# Side-chain mutations in a nanobody directed at bacterial diacylglycerol kinase

The target was a bacterial diacylglycerol kinase, possibly a single domain of it, with the sequence: MSEFEQATVVASRGDGTYDAAIVEGWDIAGNANGGYLIALAARAMTDAVERPPLSITAHYLSPGKVGPVTIDVDVVRAGRRMAVVRSTVASPEHGPVMALLGTFADQPAPEDAGPSVIAAAPPELPPIEQCVPAGPPVGMNDSGFGQRVVCSYHPDDTGFRSGNPTGTAVMRGWFEFADGTDVDAFGLLVALDAFAPVCFNREEFPPSWAPTLELTAHVRESPAPGPLRCVFRSRFIQNGMFEEDGEIWDSRGVLVAQSRQLALIPKPA

The starting binder was a nanobody of 115 residues: QVQLQESGGGLVQAGGSLRLSCAVSGIIFSELSLYWYRQAPGKQRELVAIILGNGVTIYADSAKGRFTISRDNTKNTVYLQMDNLKPEDTAVYYCNALYKLDQYWGQGTQVTVSS

The two are predicted to dock like this:
Amino acid sequence: MSEFEQATVVASRGDGTYDAAIVEGWDIAGNANGGYLIALAARAMTDAVERPPLSITAHYLSPGKVGPVTIDVDVVRAGRRMAVVRSTVASPEHGPVMALLGTFADQPAPEDAGPSVIAAAPPELPPIEQCVPAGPPVGMNDSGFGQRVVCSYHPDDTGFRSGNPTGTAVMRGWFEFADGTDVDAFGLLVALDAFAPVCFNREEFPPSWAPTLELTAHVRESPAPGPLRCVFRSRFIQNGMFEEDGEIWDSRGVLVAQSRQLALIPKPA
Amino acid sequence: QVQLQESGGGLVQAGGSLRLSCAVSGIIFSELSLYWYRQAPGKQRELVAIILGNGVTIYADSAKGRFTISRDNTKNTVYLQMDNLKPEDTAVYYCNALYKLDQYWGQGTQVTVSS
């Protein structure tokens, strides 16, 4: 098993509850990465309905600390192709961590897919070897997560790392797992939350802890092998909060995932 | 009444091995997820190894490659095999059992690794 697969194992109790753990090495400064938490819960939700994630909304209730968790899964509705599933992740020591609601479905057969309209293109990026691999932003502890994933930033988007914000709340780059594992539907949930908050490239928001309130992810297709092209942007920073929209494109140029999150702006250091 | 009793601790020289045991009574053992924690003096308790009800094992980075968690459902016992011990492994080791959100703890067994 890959490191990601090992870190997201779940054990069914047969009654809609699952034993799992938040695993060391998937945290940023002692708090589990939000996308990793969504992926962990999604494993249990998928197990319950035997269908991969299509859409998941997650509300982050408290920081996820390394240690045991219980994942409750409630199948709200199960149709022939689609199931609606809700879930909570809770720590016996620290209480509720995350609440989720999602739609789980197999991708339709090509003959049933209908017409496509793709009104966007993948972000333009240099080859990955000409991009800048990055761990956590300057001023944050590097703990385990930056050793599990590699985000290789467009060279023009790295100003936040050196205290020279670019002036634009956009980050483009490549995503891959550090151990070379191919990204699947669950790995896309990690990829959607793996990059630094794009607001760090604005002078007003120096890098600091910027907690996510809610993240909605859409898994649009299974990715082809290879590093993924990602772009994230924020357009609306107001009232102490920011949205961040994401797109992930695979090696074929296919849109494989989308997201929107709402988060609190970073506090001054 | 649920009881967890650790044994197998002691003094060992660096590079040596110990096997910890934790016997569980008063609850259906096969329904438990089982954990080993340790706490060194002046430090916070840290998770070392996990074995879930389906037999899947998970290890802290400090334990990978040196420690092995296992369970024997016929003896209601969880084990921690510790190899290539280092002085920084010196701690009280605690057995922990989890049934959903209900936790049960043993009293701990001292492991001391001399240089």
């Amino acid at each position: 098993m890959s490191e990601f697969e090992q870190a997201t194992v779940v054990a069914s109790r047969g009654d809609g509850t699952y034993d799992a753990a938040i695993v060391e090495g998937w945290d940023i400064a002692g708090n589990a990465n939000g996308g990793y938490l969504i992926a962990l819960a999604a494993r249990a939700m998928t197990d319950a309905v035997e269908r991969p994630p299509l859409s998941i909304t997650a509300h982050y209730l408290s920081p996820g600390k390394v240690g045991p968790v219980t994942i409750d899964v409630d199948v709200v509705r199960a149709g022939r192709r689609m199931a609606v599933v809700r879930s909570t992740v809770a720590s016996p020591e620290h209480g509720p961590v995350m609440a989720l609601l999602g739609t789980f479905a197999d991708q339709p057969a090509p003959e049933d897919a209908g017409p496509s309209v793709i009104a966007a293109a993948p972000p333009e990026l240099p080859p990955i070897e000409q991009c800048v691999p990055a761990g956590p932003p300057v001023g944050m502890n590097d703990s385990g997560f930056g050793q599990r994933v590699v985000c290789s930033y467009h060279p023009d988007d790295t100003g936040f790392r050196s205290g020279n914000p670019t002036g634009t709340a956009v980050m483009r780059g490549w995503f891959e797992f550090a151990d070379g594992t191919d990204v699947d539907a669950f790995g896309l949930l990690v990829a959607l939350d793996a990059f630094a908050p794009v607001c760090f490239n604005r002078e007003e928001f120096p890098p600091s802890w910027a907690p996510t309130l809610e993240l909605t992810a859409h898994v649009r297709e299974s990715p082809a092998p290879g590093p993924l092209r990602c772009v994230f942007r924020s357009r609306f920073i107001q009232n102490g909060m920011f949205e961040e929209d994401g797109e992930i494109w695979d090696s074929r140029g296919v849109l494989v995932a989308q997201s929107r999150q709402l988060a609190l702006i970073p506090k001054p250091a | 009444q649920v009881q967890l009793q650790e044994s197998g601790g002691g003094l060992v020289q660096a590079g040596g091995s110990l096997r910890l045991s934790c016997a569980v009574s008063g609850i259906i053992f096969s329904e438990l997820s089982l954990y080993w924690y340790r706490q060194a003096p002046g430090k916070q308790r840290e998770l070392v190894a996990i074995i879930l009800g389906n037999g899947v094992t998970i290890y802290a980075d400090s334990a990978k490659g040196r420690f092995t968690i296992s369970r024997d459902n016929t003896k209601n016992t969880v084990y921690l095999q510790m190899d290539n011990l280092k002085p920084e492994d010196t701690a009280v080791y605690y057995c922990n059992a989890l049934y959903k959100l209900d936790q049960y703890w043993g009293q701990g067994t001292q492991v001391t690794v001399s240089s």

The site comprised strands and loops from the target's first hundred residues, with a few helical positions at its edge. Numbering runs sequentially along each chain and follows no antibody scheme. All structures and binding effects were model predictions, and experiments might show something different. Each round mutated the best design so far, termed the parent sequence.

## CDR3 and CDR1 around the target's Arg13

The first round put threonine in place of the binder's Lys100, which lay against the target's Arg13, formed a salt bridge with Asp15 and hydrogen-bonded through its backbone to Thr70. This binder was predicted to underperform the parent sequence by a wide margin and was discarded. No reliable binding pose emerged, and the short, branched threonine probably could not reach the target's Asp15.

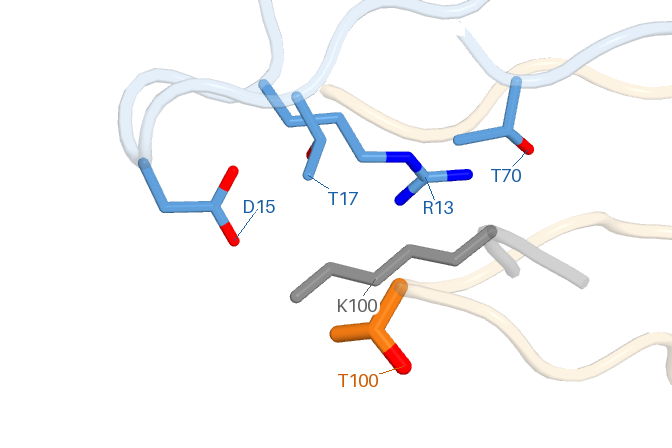
Threonine (orange) in place of Lys100 (gray), with the target's Arg13, Asp15, Thr17 and Thr70 in blue. Only one of the repeated predictions is pictured each time, with dashes for its possible hydrogen bonds; the text follows the consensus of the predictions, so the two can differ.

The second round put histidine in place of Ser33 in CDR1 and arginine in place of Tyr99 in CDR3. The serine had hydrogen-bonded to the target's Asp19, and the tyrosine had rested on its Arg13. Modelled binding dropped sharply, and both mutations were dropped. The complex could not be placed with confidence. Histidine may have crowded a site suited to a small hydroxyl, but the two effects could not be separated here.

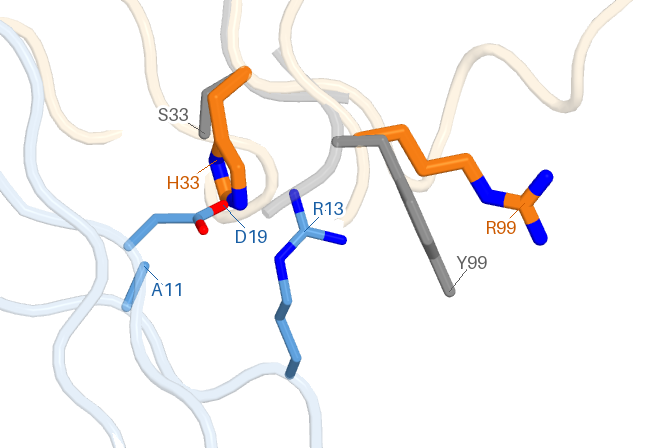
Histidine at 33 and arginine at 99, laid onto the parent's pose near the target's Ala11, Arg13 and Asp19.

## CDR2 and its neighbours along the target's strands

The third round put phenylalanine in place of Leu52, a CDR2 residue touching the target's Ala11. In the predictions the mutant looked like an improvement, and it became the parent sequence. The ring kept that contact and extended to the target's Asp19 and Ala20. Elsewhere, the binder's Lys64 gained a hydrogen bond to the target's Gln6, and its Leu101 met the target's Ser91. Alanines leave a shallow surface, which a broad ring probably covered better than leucine.

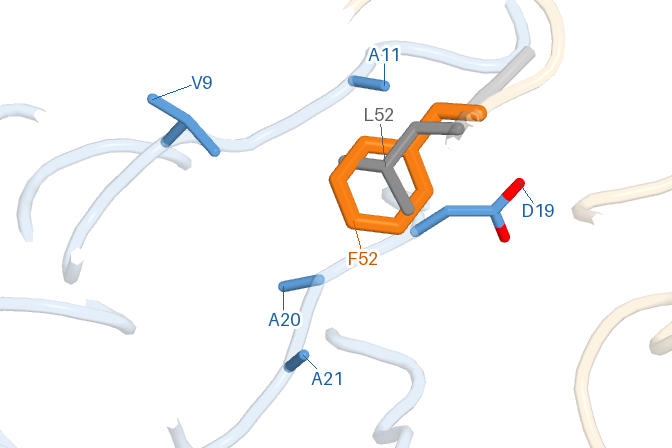
Phenylalanine in place of Leu52, with the target's Val9, Ala11, Asp19, Ala20 and Ala21.

The fourth round put phenylalanine in place of Tyr35, which lay on the target's Pro68, and tyrosine in place of Phe52, which covered its Ala11, Asp19 and Ala20. This binder was predicted to fall far short of the parent sequence and was set aside. Both rings kept their partners, and Tyr52 added the target's Val9 and a hydrogen bond to the backbone of Ala21. The binder's Asn54 and Leu101 lost the target's Ala11 and Ser91, respectively. These modest shifts did not explain so large a decline.

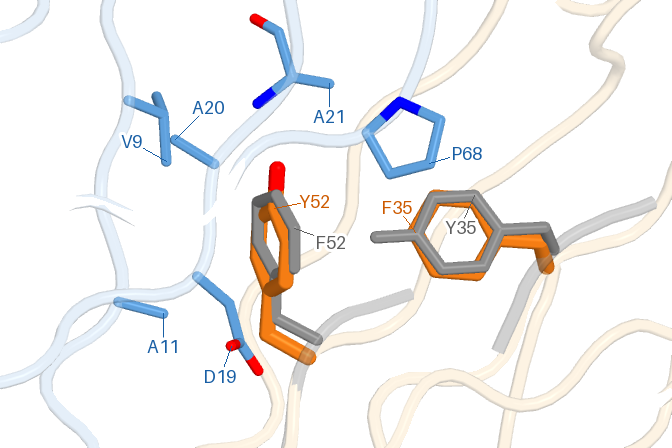
Tyrosine at 52 and phenylalanine at 35, with the target's Val9, Ala11, Asp19, Ala20, Ala21 and Pro68.

The fifth round put phenylalanine in place of Gly53, which had no steady contact, and arginine in place of Lys100, the partner of the target's Arg13, Asp15 and Thr70. Binding rose, according to the model, and both mutations were carried forward. Phe53 lay across the target's Ala11, Arg13 and Asp19, while the binder's Asn54 left Ala11. Arg100 retained the lysine's interactions and added packing and a hydrogen bond with the target's Thr17, despite the like charge of Arg13 nearby. The added ring surface, the wider reach of arginine, or both could have been responsible.

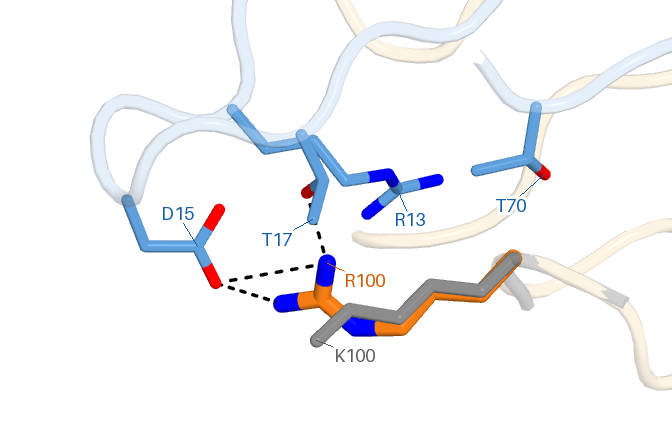
Arginine in place of Lys100, with the target's Arg13, Asp15, Thr17 and Thr70.

The sixth round put tyrosine in place of Phe53 and valine in place of Arg100, residues that both touched the target's Arg13 and respectively met its Asp19 and Asp15. The mutant looked like a large step backward in the predictions and was not kept. It had no dependable pose. Valine is short and branched like threonine, so it may likewise have left Asp15 unpartnered, although the hydroxyl at 53 could also have interfered.

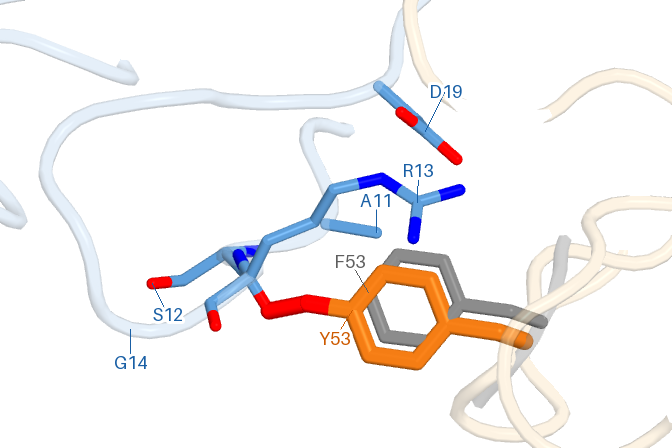
Tyrosine in place of Phe53, with the target's Ala11, Ser12, Arg13, Gly14 and Asp19.

The seventh round put leucine in place of Ile58 in CDR2, then in contact with the target's Val23. This binder was predicted to match the parent sequence, which was retained. Leu58 lay against the target's Gln6 instead. The binder's Asp61 regained a backbone hydrogen bond to the target's Glu24, while its Val56 lost the target's Val9. This edge of the interface appeared to accept either isomer.

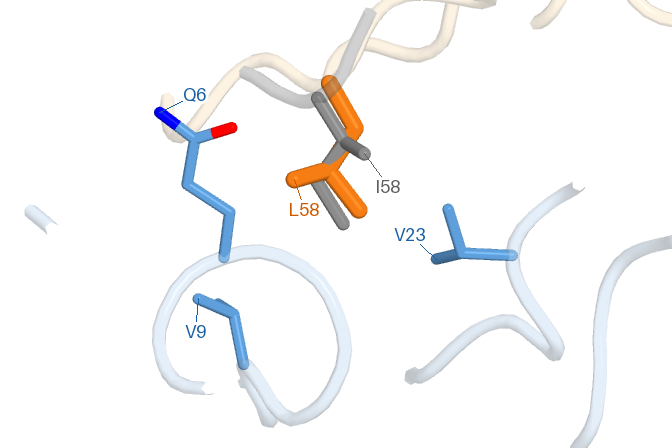
Leucine in place of Ile58, with the target's Gln6, Val9 and Val23.

## The surface from the target's Pro68 to its Arg13

The eighth round put aspartate in place of Tyr35, the CDR1 residue resting on the target's Pro68. Computed binding dropped steeply, and the mutation was abandoned. The model settled on no pose. Aromatic rings stack well on proline, and aspartate probably removed that packing while bringing a charge to a nonpolar surface.

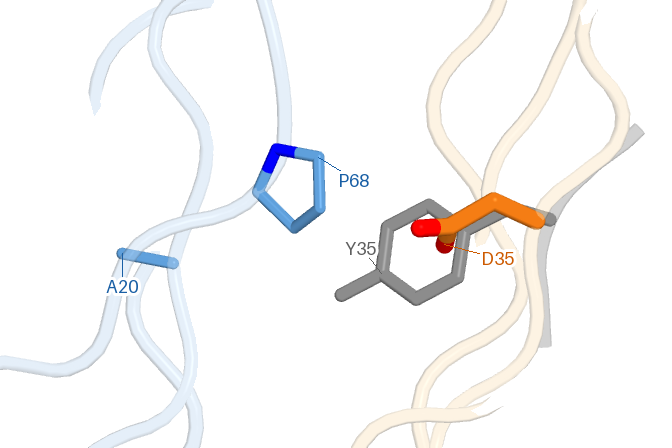
Aspartate in place of Tyr35, with the target's Ala20 and Pro68.

The ninth round put tyrosine in place of Arg100, which formed the salt bridge with the target's Asp15 and also engaged Arg13, Thr17 and Thr70. The predictions made this mutant look like an even trade, so arginine stayed. Tyr100 lay against the target's Arg13, Asp15 and Thr17, hydrogen-bonded to Asp15 and kept the backbone bond to Thr70. The binder's Leu98 and Tyr99 lost the target's Pro68 and Arg13, respectively. Positive charge thus seemed dispensable if a long side chain could still donate a hydrogen bond to Asp15.

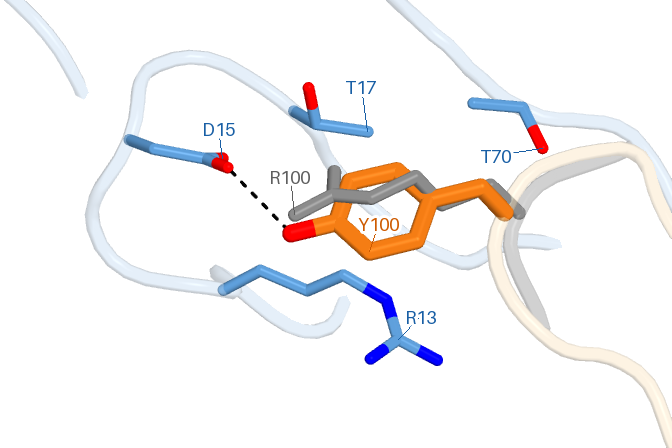
Tyrosine in place of Arg100, with the target's Arg13, Asp15, Thr17 and Thr70.

The tenth round put tryptophan in place of Phe53, which covered the target's Ala11, Arg13 and Asp19, and glutamine in place of Arg100, the partner of its Asp15 and Thr17. This binder was predicted to bind far less well than the parent sequence and was discarded. Its placement was uncertain. Tryptophan may have been too bulky or glutamine too short, and neither was tested alone.

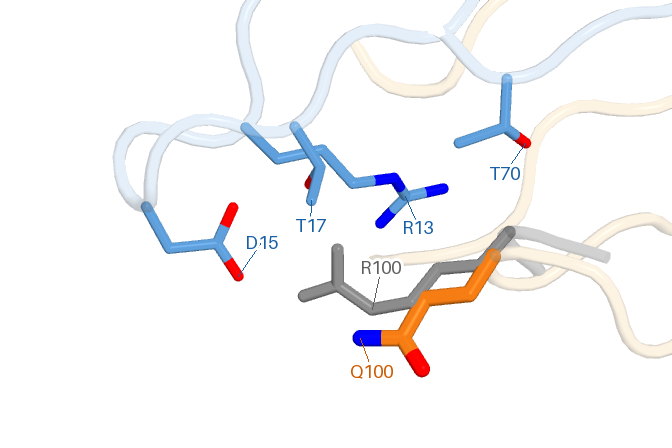
Glutamine in place of Arg100, with the target's Arg13, Asp15, Thr17 and Thr70.

The eleventh round put phenylalanine in place of Ile50, a CDR2 residue that grazed the target's Ala21, and serine in place of Phe53, the ring over its Ala11, Arg13 and Asp19. Binding fell markedly in the model, and neither mutation was kept. No credible pose was found. Serine would have given up the ring's packing, but the earlier designs had docked with glycine there, so crowding by Phe50 was also plausible.

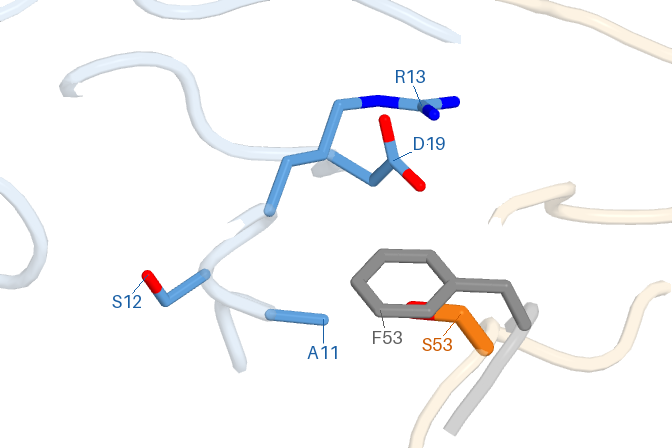
Serine in place of Phe53, with the target's Ala11, Ser12, Arg13 and Asp19.

The twelfth round put valine in place of Leu98, a CDR3 residue touching the target's Pro68 and Pro92. By prediction the mutant was a step forward, and it became the parent sequence. Of the two prolines, Val98 touched only Pro68. The binder's Val56 lost the target's Val9, and its Arg100 no longer packed against Arg13 or made the backbone bond to Thr70. These losses did not explain the gain, although valine's preference for an extended backbone might have steadied the base of the loop.

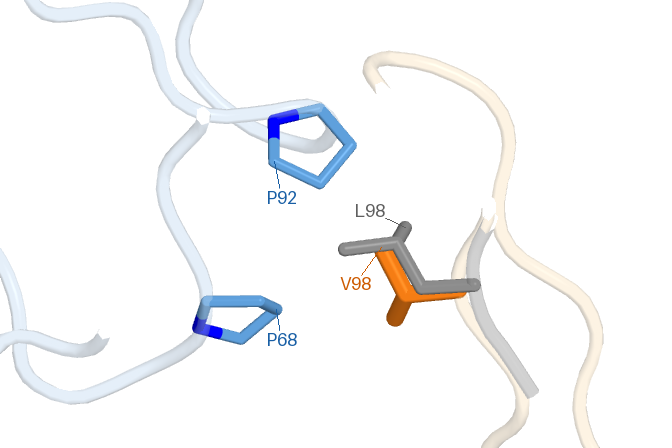
Valine in place of Leu98, with the target's Pro68 and Pro92.

## The CDR2 face and flanking tyrosines

The thirteenth round put aspartate in place of Phe53, still lying on the target's Ala11, Arg13 and Asp19. This binder was predicted to underperform the parent sequence severely and was rejected. It yielded no trustworthy pose. Aspartate might have paired with the target's Arg13, but lost ring packing and repulsion from Asp19 probably outweighed any attraction.

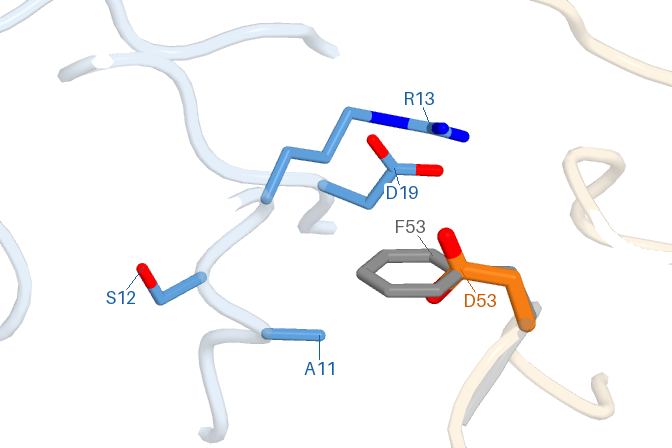
Aspartate in place of Phe53, laid onto the parent's pose near the target's Ala11, Ser12, Arg13 and Asp19.

The fourteenth round put histidine in place of Tyr59, a CDR2 residue that only brushed the target's Gln6. Modelled binding held steady, and the parent sequence was unchanged. His59 made no lasting contact, while the binder's Phe52 and Ile58 picked up the target's Val9 and Val23, respectively. Position 59 was probably too peripheral to matter much.

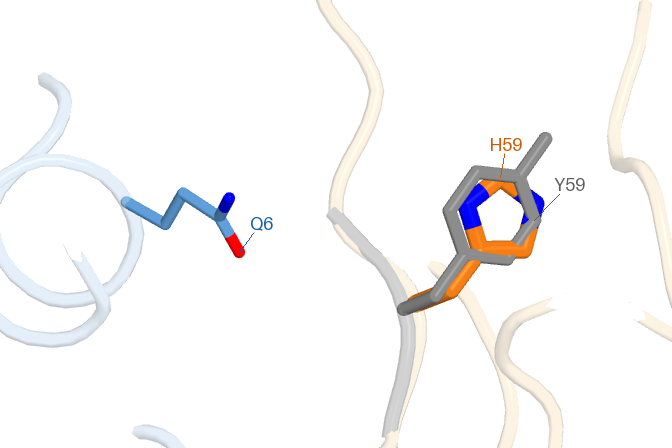
Histidine in place of Tyr59, with the target's Gln6.

The fifteenth round put arginine alone in place of Tyr99, which rested on the target's Arg13. The mutant looked no better or worse in the predictions and was not adopted. Arg99 scarcely reached that residue, suggesting that the tyrosine's packing contributed little. This pointed to histidine at 33 as the likelier cause of the second round's decline, although the parent sequences differed.

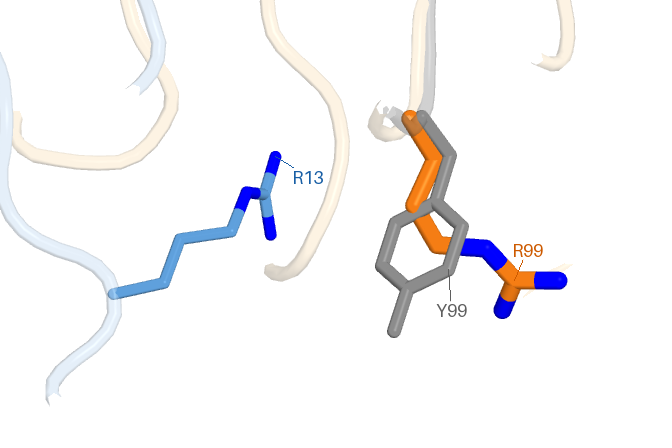
Arginine in place of Tyr99, with the target's Arg13.

The sixteenth round put aspartate in place of both Tyr35 and Tyr99, which lay on the target's Pro68 and Arg13, respectively. This binder was predicted to trail the parent sequence badly and was discarded. Its pose was unresolved. Aspartate at 35 had been as damaging alone, so little could be inferred about aspartate at 99.

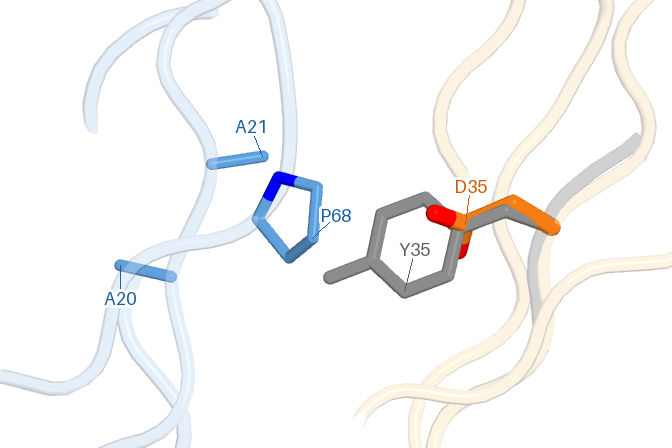
Aspartate in place of Tyr35, laid onto the parent's pose near the target's Ala20, Ala21 and Pro68.

## The interface as a whole

The best design came from the twelfth round and carried phenylalanine at 52 and 53, valine at 98 and arginine at 100. It was predicted to bind far better than the starting nanobody, with a confidently modelled interface.

Its sequence was: QVQLQESGGGLVQAGGSLRLSCAVSGIIFSELSLYWYRQAPGKQRELVAIIFFNGVTIYADSAKGRFTISRDNTKNTVYLQMDNLKPEDTAVYYCNAVYRLDQYWGQGTQVTVSS

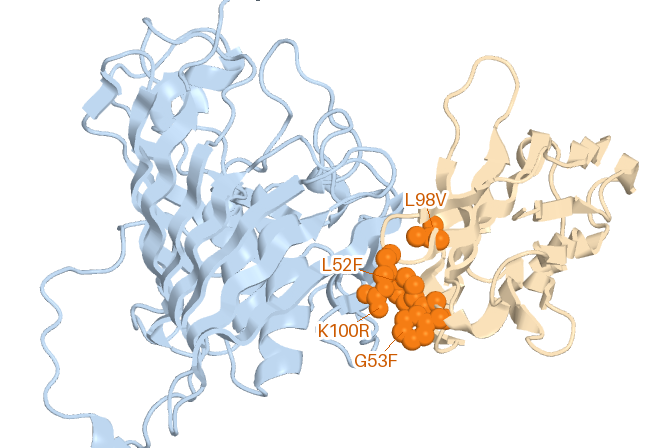
The final complex, with the target in pale blue, the binder in pale orange and the side chains that differ from the start as orange spheres.

The predictions favored phenylalanine at binder position 52, over the target's Ala11, Asp19 and Ala20, and another at 53 reaching its Arg13, although the latter was only introduced together with Arg100. At 100 they favored a long hydrogen-bond donor for the target's Asp15, with arginine and tyrosine serving about equally. Around the target's Pro68 they favored tyrosine at 35 and the compact valine at 98. A small hydroxyl at 33 appeared to suit the target's Asp19. The binder's Leu101 and Gln103 at the target's Pro92, and its Asp61 salt bridge to the target's Arg148, also formed part of the interface but were never varied. Positions 58, 59 and 99 each tolerated a substitution.

The changes most clearly disfavored by the predictions were aspartate at 35 or 53 and threonine at 100. Histidine at 33 was suspect, and the other unfavorable substitutions, including alternative rings at 35, 52 and 53, were seen only in pairs and could not be judged individually.